Designing a minibinder against a KTSC domain-containing protein

The target is a KTSC domain-containing protein from Alphaproteobacteria.

Target sequence: MPSSVVKTIAYEIEHSRLTVTFVSGRVYEYYLVPPSVAQAFSSSTSKGTYFNRHIRDHYTCREKITSAA

Starting binder sequence: SKKRMKIADSLGNAFVDITYDALTKKQRKRLKRTVRRAKRRGRRAGSAIVRLKGLRKQATNLMRENPSNPELRRYLRNTYDTVNETIEMLKAQ

Here is the predicted structure of the unmutated complex.
């Protein structure tokens, strides 16, 4: 489970893909996220609360793992 | 356009990838076949919107076929919503 403390949010409209970086350094990609949801997430006053309520366990995700440890 | 078709292809690929593990073996085969068929139809029509409408219909059909699988139904609803918003965005261009 990723930390709920969000550092950055990026959205690629051409892929409908949301990338969330947490303060832990872990990065997750969320797939098939509607543009309206991504906008609401980016505009939310508490990104951690929005993430836990509306993103976590709502969209399929994969952790981005760097190949060089 | 070429960019619009690329968006449709990306959504189709994501749809297959996201739903794959939640589907039976038979459903996986049918999904891949119908996504390829929808892609071909969109290319013949020269229309990303036609391609996306096909994808939206497939999400609807799978939801109908899987009334008791909440994880799969959530993925299918996400697909429907994303594809529907993309169609409306492209129409507004």
């Amino acid at each position: 489970m990723p930390s709920s403390v969000v550092k950055t949010i990026a959205y690629e409209i051409e892929h409908s893909r949301l990338t969330v970086t947490f303060v832990s350094g872990r990065v997750y990609e969320y797939y098939l996220v509607p543009p309206s949801v991504a906008q609401a997430f980016s505009s939310s006053t508490s990104k951690g609360t929005y993430f836990n309520r509306h993103i976590r366990d709502h969209y399929t995700c994969r952790e981005k793992i760097t190949s060089a440890a | 356009s070429k960019k619009r078709m690329k968006i449709a292809d990306s959504l189709g690929n994501a749809f297959v990838d996201i739903t794959y593990d939640a589907l039976t073996k038979k459903q996986r085969k049918r999904l891949k076949r119908t996504v390829r068929r929808a892609k071909r139809r969109g290319r013949r029509a020269g229309s990303a919107i036609v391609r996306l409408k096909g994808l939206r219909k497939q999400a609807t059909n799978l939801m109908r076929e899987n009334p008791s699988n909440p994880e799969l139904r959530r993925y299918l609803r996400n697909t429907y919503d994303t594809v529907n918003e993309t169609i409306e965005m492209l129409k507004a261009q």

All structures and binding effects described here are computed predictions, not laboratory measurements.

Problem: What does R74W, in the binder's helix 4, do to predicted affinity?

Solution: Predicted affinity is lower. R74 hydrogen-bonds to the backbone of target D57 and rests against target H58, whereas the tryptophan design cannot be placed reliably. A rigid ring may be a poor substitute for arginine's flexible, polar reach. The starting design remains the current lead.

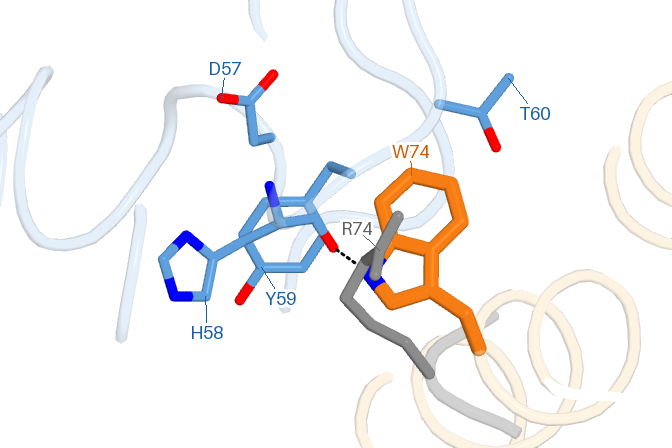
R74W beside target D57, H58, Y59 and T60, with the old side chain gray, the new one orange and target residues blue. Throughout, dashed lines are the polar contacts of just the one model drawn; some don't hold up in repeat predictions, and the text doesn't count them.

Problem: How does L11F+F15Y, in helix 1, compare with the current lead?

Solution: The pair is expected to reduce affinity. Binder L11 grazes target H15, S16 and L32, and binder F15 grazes that same leucine. With both enlarged, no dependable binding arrangement emerges. Crowding is possible, but neither change can be singled out.

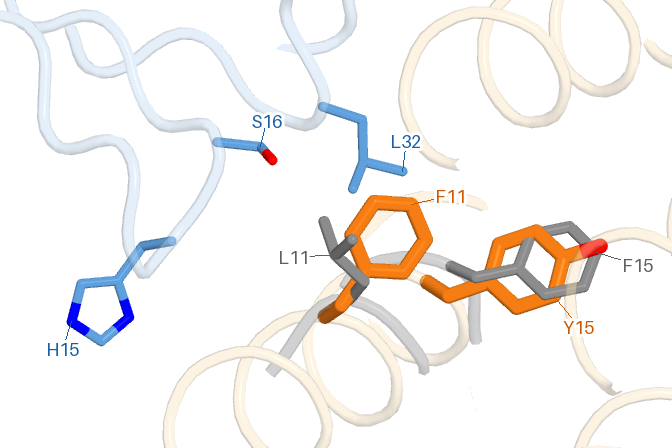
L11F+F15Y with target H15, S16 and L32.

Problem: Is L11V+T79V, spanning helices 1 and 4, expected to help or hurt?

Solution: It is expected to help. Binder V11 still brushes target S16 and L32 but no longer H15, and binder V79 sits against target L32 as threonine did. Replacing a hydroxyl with a methyl may suit that nonpolar neighbour, though the two changes share the credit. The gain comes despite binder I18 losing contact with target Y31, and binder T82 with target P34. Both valines carry forward in the current lead.

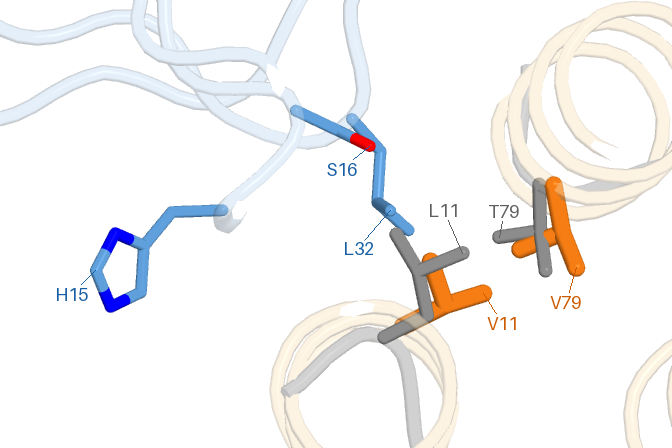
L11V+T79V with target H15, S16 and L32.

Problem: What follows from S10L in helix 1?

Solution: Predicted affinity is much lower. In the current lead, binder S10 hydrogen-bonds to the backbone of target E14 and lies against target H15. Leucine's side chain cannot make that bond, which may be why the model finds no convincing placement for this design.

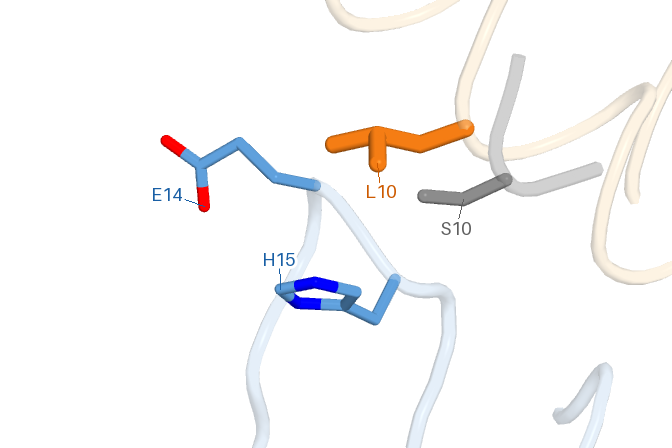
S10L beside target E14 and H15.

Problem: How does the binder fare with N78F in helix 4?

Solution: The change is expected to reduce affinity sharply. N78 makes a hydrogen bond to the backbone of target H58 and leans on target Y59. With phenylalanine, the modelled complex becomes unreliable, suggesting that this site needs a compact polar group more than a ring.

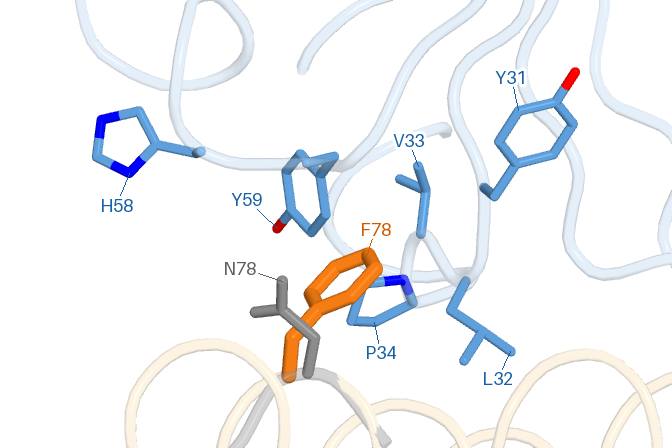
N78F laid onto the earlier design's pose, near target Y31 to P34, H58 and Y59.

Problem: What is the predicted effect of V79Y in helix 4?

Solution: It is expected to hurt badly. Binder V79 rests on target L32, and the tyrosine design has no trustworthy placement. Threonine and valine both fit here, so tyrosine is probably too large.

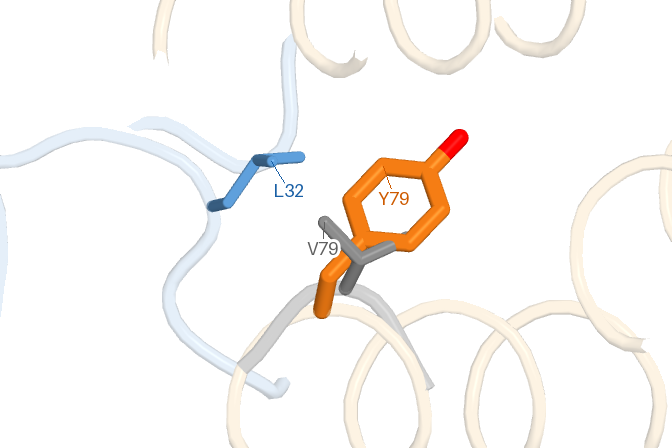
V79Y laid onto the earlier design's pose, beside target L32.

Problem: Does V11F+D81A, in helices 1 and 4, raise or lower predicted affinity?

Solution: Predicted affinity is far lower. Binder V11 lightly touches target S16 and L32, and binder D81 skims target P34. After the changes, the binder's position is uncertain. Both designs containing F11 lose ground, which hints at limited room there, although D81A may also contribute.

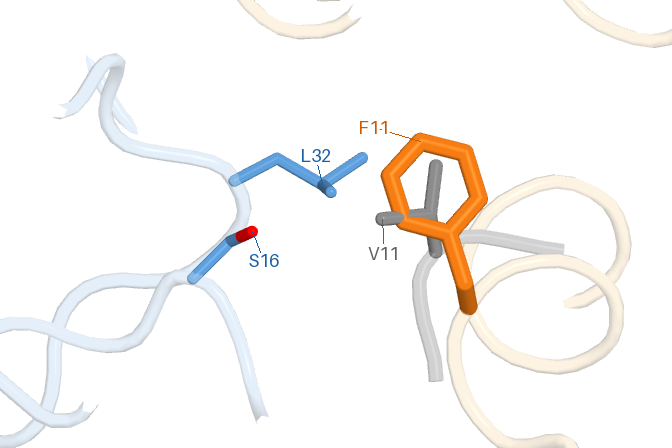
V11F laid onto the earlier design's pose, with target S16 and L32.

Problem: What happens with S10H in helix 1?

Solution: The change is expected to enhance affinity. Serine's hydrogen bond to the backbone of target E14 gives way to one with target H15, and the new ring lies against both residues. Given the leucine result, the likely advantage is added contact surface that can still hydrogen-bond. S10H joins the current lead.

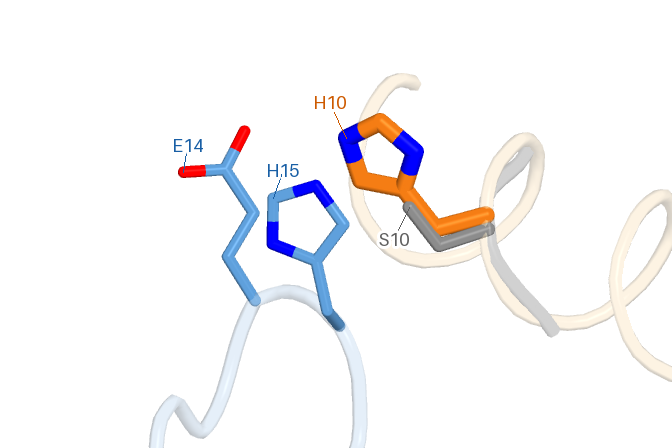
S10H beside target E14 and H15.

Problem: How does T86F, in helix 4, affect the design?

Solution: Predicted affinity is much lower. T86 only grazes target S16, while phenylalanine presses against target I13, S16 and P35. Binder V11 also settles against target L32, and binder Y75 against target H58 and Y59, while binder R74 stops resting on target H58. The ring may disturb the wider fit, but the contacts do not clearly explain so large a loss.

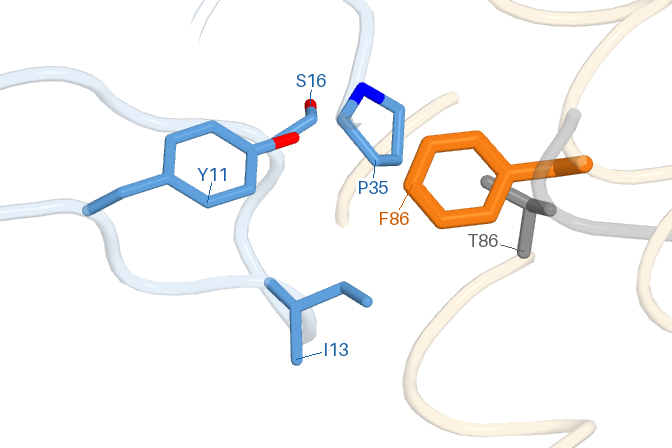
T86F among target Y11, I13, S16 and P35.

Problem: What does Y75K, in helix 4, do to predicted binding?

Solution: Predicted affinity is higher. Tyrosine in the current lead makes only glancing contact with target T60, as does the lysine replacing it. Next door, binder R74 gains a hydrogen bond to the backbone of target H58, so the benefit may be indirect. Y75K is carried forward.

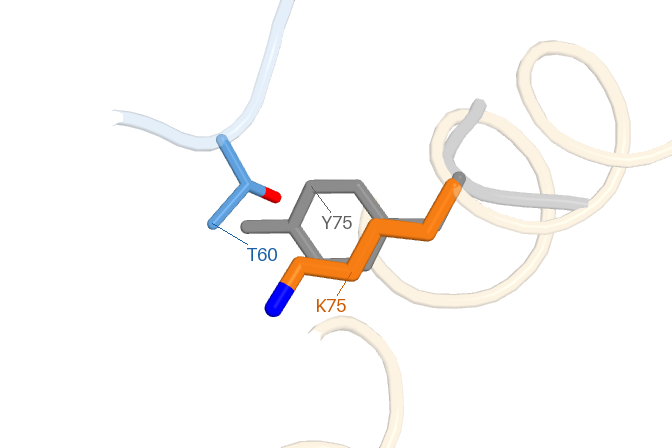
Y75K beside target T60.

Problem: How does K6L+K75M, in helices 1 and 4, compare with the current lead?

Solution: The pair is expected to hurt. Before and after, binder position 6 just reaches target E14 and binder position 75 just reaches target T60, so the contacts offer no explanation. Removing two positive charges might weaken attraction to acidic target residues such as E14 and D57.

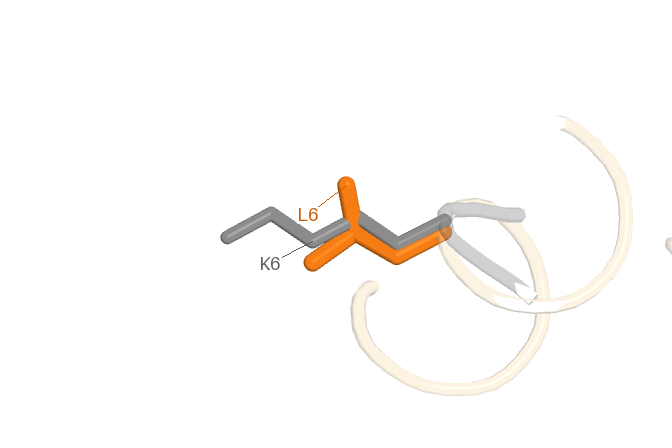
K6L, with no target residue close enough to be drawn.

Problem: What is expected of F15L+D81G, in helices 1 and 4?

Solution: It is expected to reduce affinity greatly. Leucine keeps phenylalanine's faint contact with target L32, but glycine has no steady contact where aspartate brushed target P34. Binder I18 also stops resting on target L32, and binder R74 on target H58. Glycine may loosen the helix, or the missing ring may alter the binder's own packing; this design cannot separate the two.

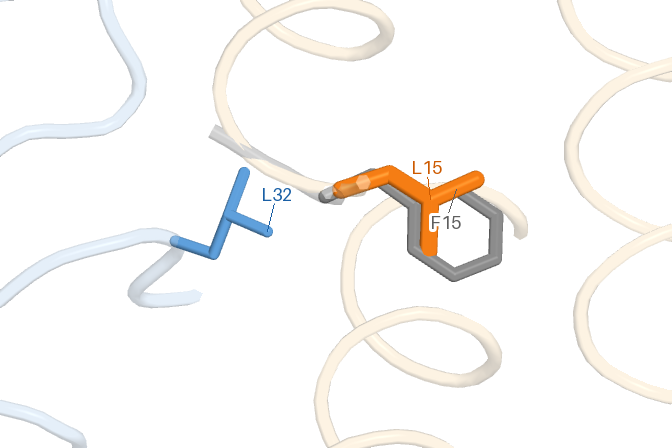
F15L beside target L32.

Problem: Is A14G, in helix 1, expected to help or hurt?

Solution: It is expected to hurt severely. Binder A14 sets its methyl group against target L32, and the glycine design cannot be positioned with confidence. Glycine both removes that methyl and favors helices less, and either effect could matter.

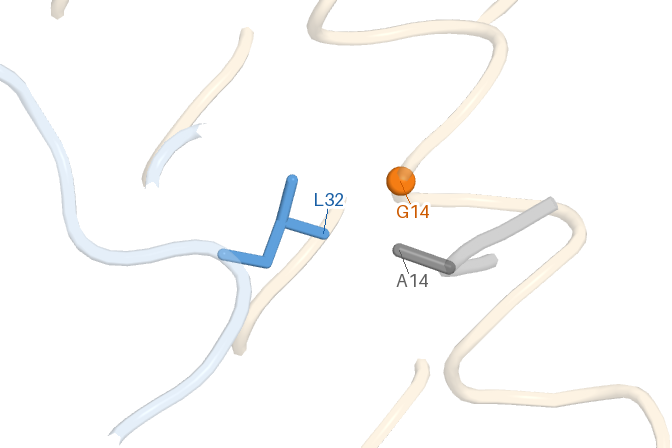
A14G beside target L32.

Problem: What results from N78Y+D81Y, both in helix 4?

Solution: Predicted affinity is far lower. Binder N78 bonds to the backbone of target H58 and contacts target Y59, while binder D81 skims target P34. The two tyrosines yield no reliable complex. This echoes N78F and fits a poor tolerance for aromatic rings at position 78, though D81Y may add to the loss.

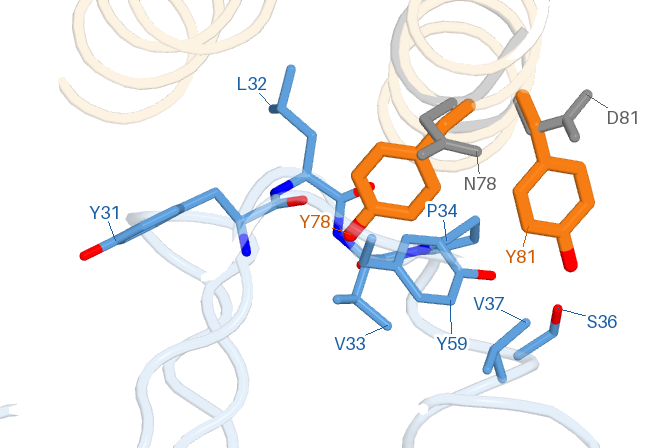
N78Y+D81Y laid onto the earlier design's pose, near target Y31 to P34, S36, V37 and Y59.

Problem: How does the binder fare with F15S in helix 1?

Solution: The change is expected to reduce affinity substantially. Both side chains make only marginal contact with target L32, so direct contacts do not account for the result. Phenylalanine may instead support the binder's fold.

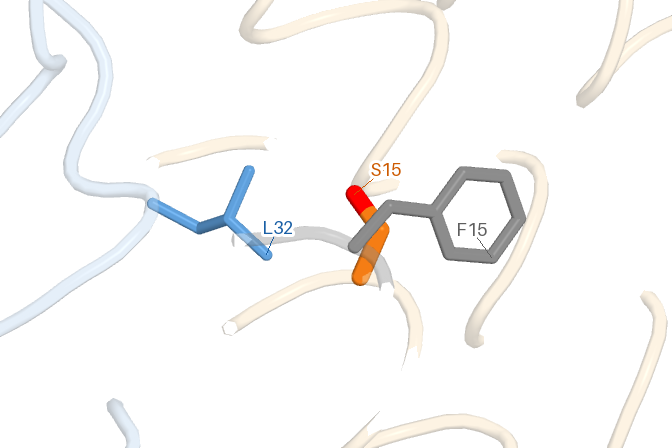
F15S beside target L32.

Problem: What is the predicted effect of R74L+E85F, both in helix 4?

Solution: Predicted affinity is much lower. Binder R74 rests on target H58 and bonds to its backbone. Binder E85 lies against target P34, P35 and S36, hydrogen-bonding to the serine's backbone and side chain. The changed binder sits differently, with L74 against target E14 and F85 against target T60 and R62. The lost polar contacts probably help set its orientation, though neither change is tested alone.

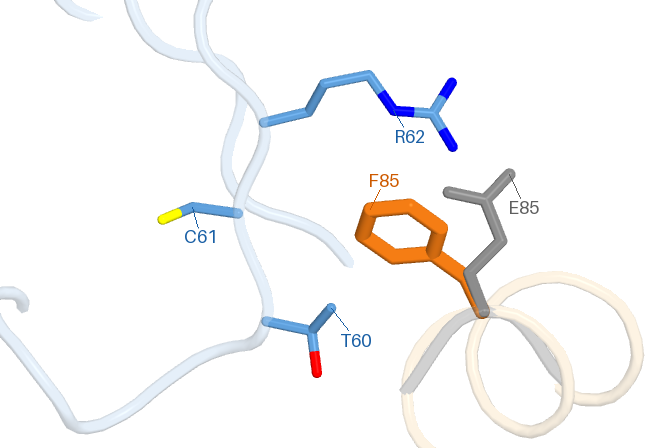
E85F with target T60, C61 and R62, the old binder laid onto the new pose.

The best design overall is S10H+L11V+Y75K+T79V. Its predicted affinity is far higher than that of the starting design, and its interface is modelled with confidence.

Final binder sequence: SKKRMKIADHVGNAFVDITYDALTKKQRKRLKRTVRRAKRRGRRAGSAIVRLKGLRKQATNLMRENPSNPELRRKLRNVYDTVNETIEMLKAQ

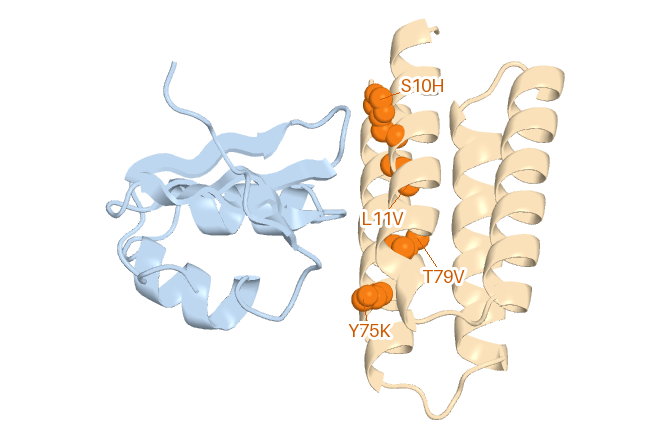
The whole final complex, with the target pale blue, the binder pale orange and side chains that differ from the start as orange spheres.

The predictions favor a binder that surrounds target L32 with small to medium, mostly nonpolar side chains. Binder A14, I18, V79 and T82 do this, with T82 also bonding to that leucine's backbone and V11 close by. Binder I7 and M89 extend the interface to target E14 and I13, respectively.

Around this patch, the predictions favor hydrogen-bonding side chains: binder H10 for target H15, binder R74 and N78 for the backbone of target H58, and binder E85 for target S36. They also favor lysine at binder position 75 and phenylalanine at 15, despite little direct contact.

In the binder, the predictions argue against replacing those hydrogen-bonding residues with hydrophobic ones, placing aromatic rings at 78, 79, 86 and probably 11, or shrinking A14 or F15. Every design that changes D81 is expected to hurt, but each carries a second change, so keeping that aspartate is only a precaution.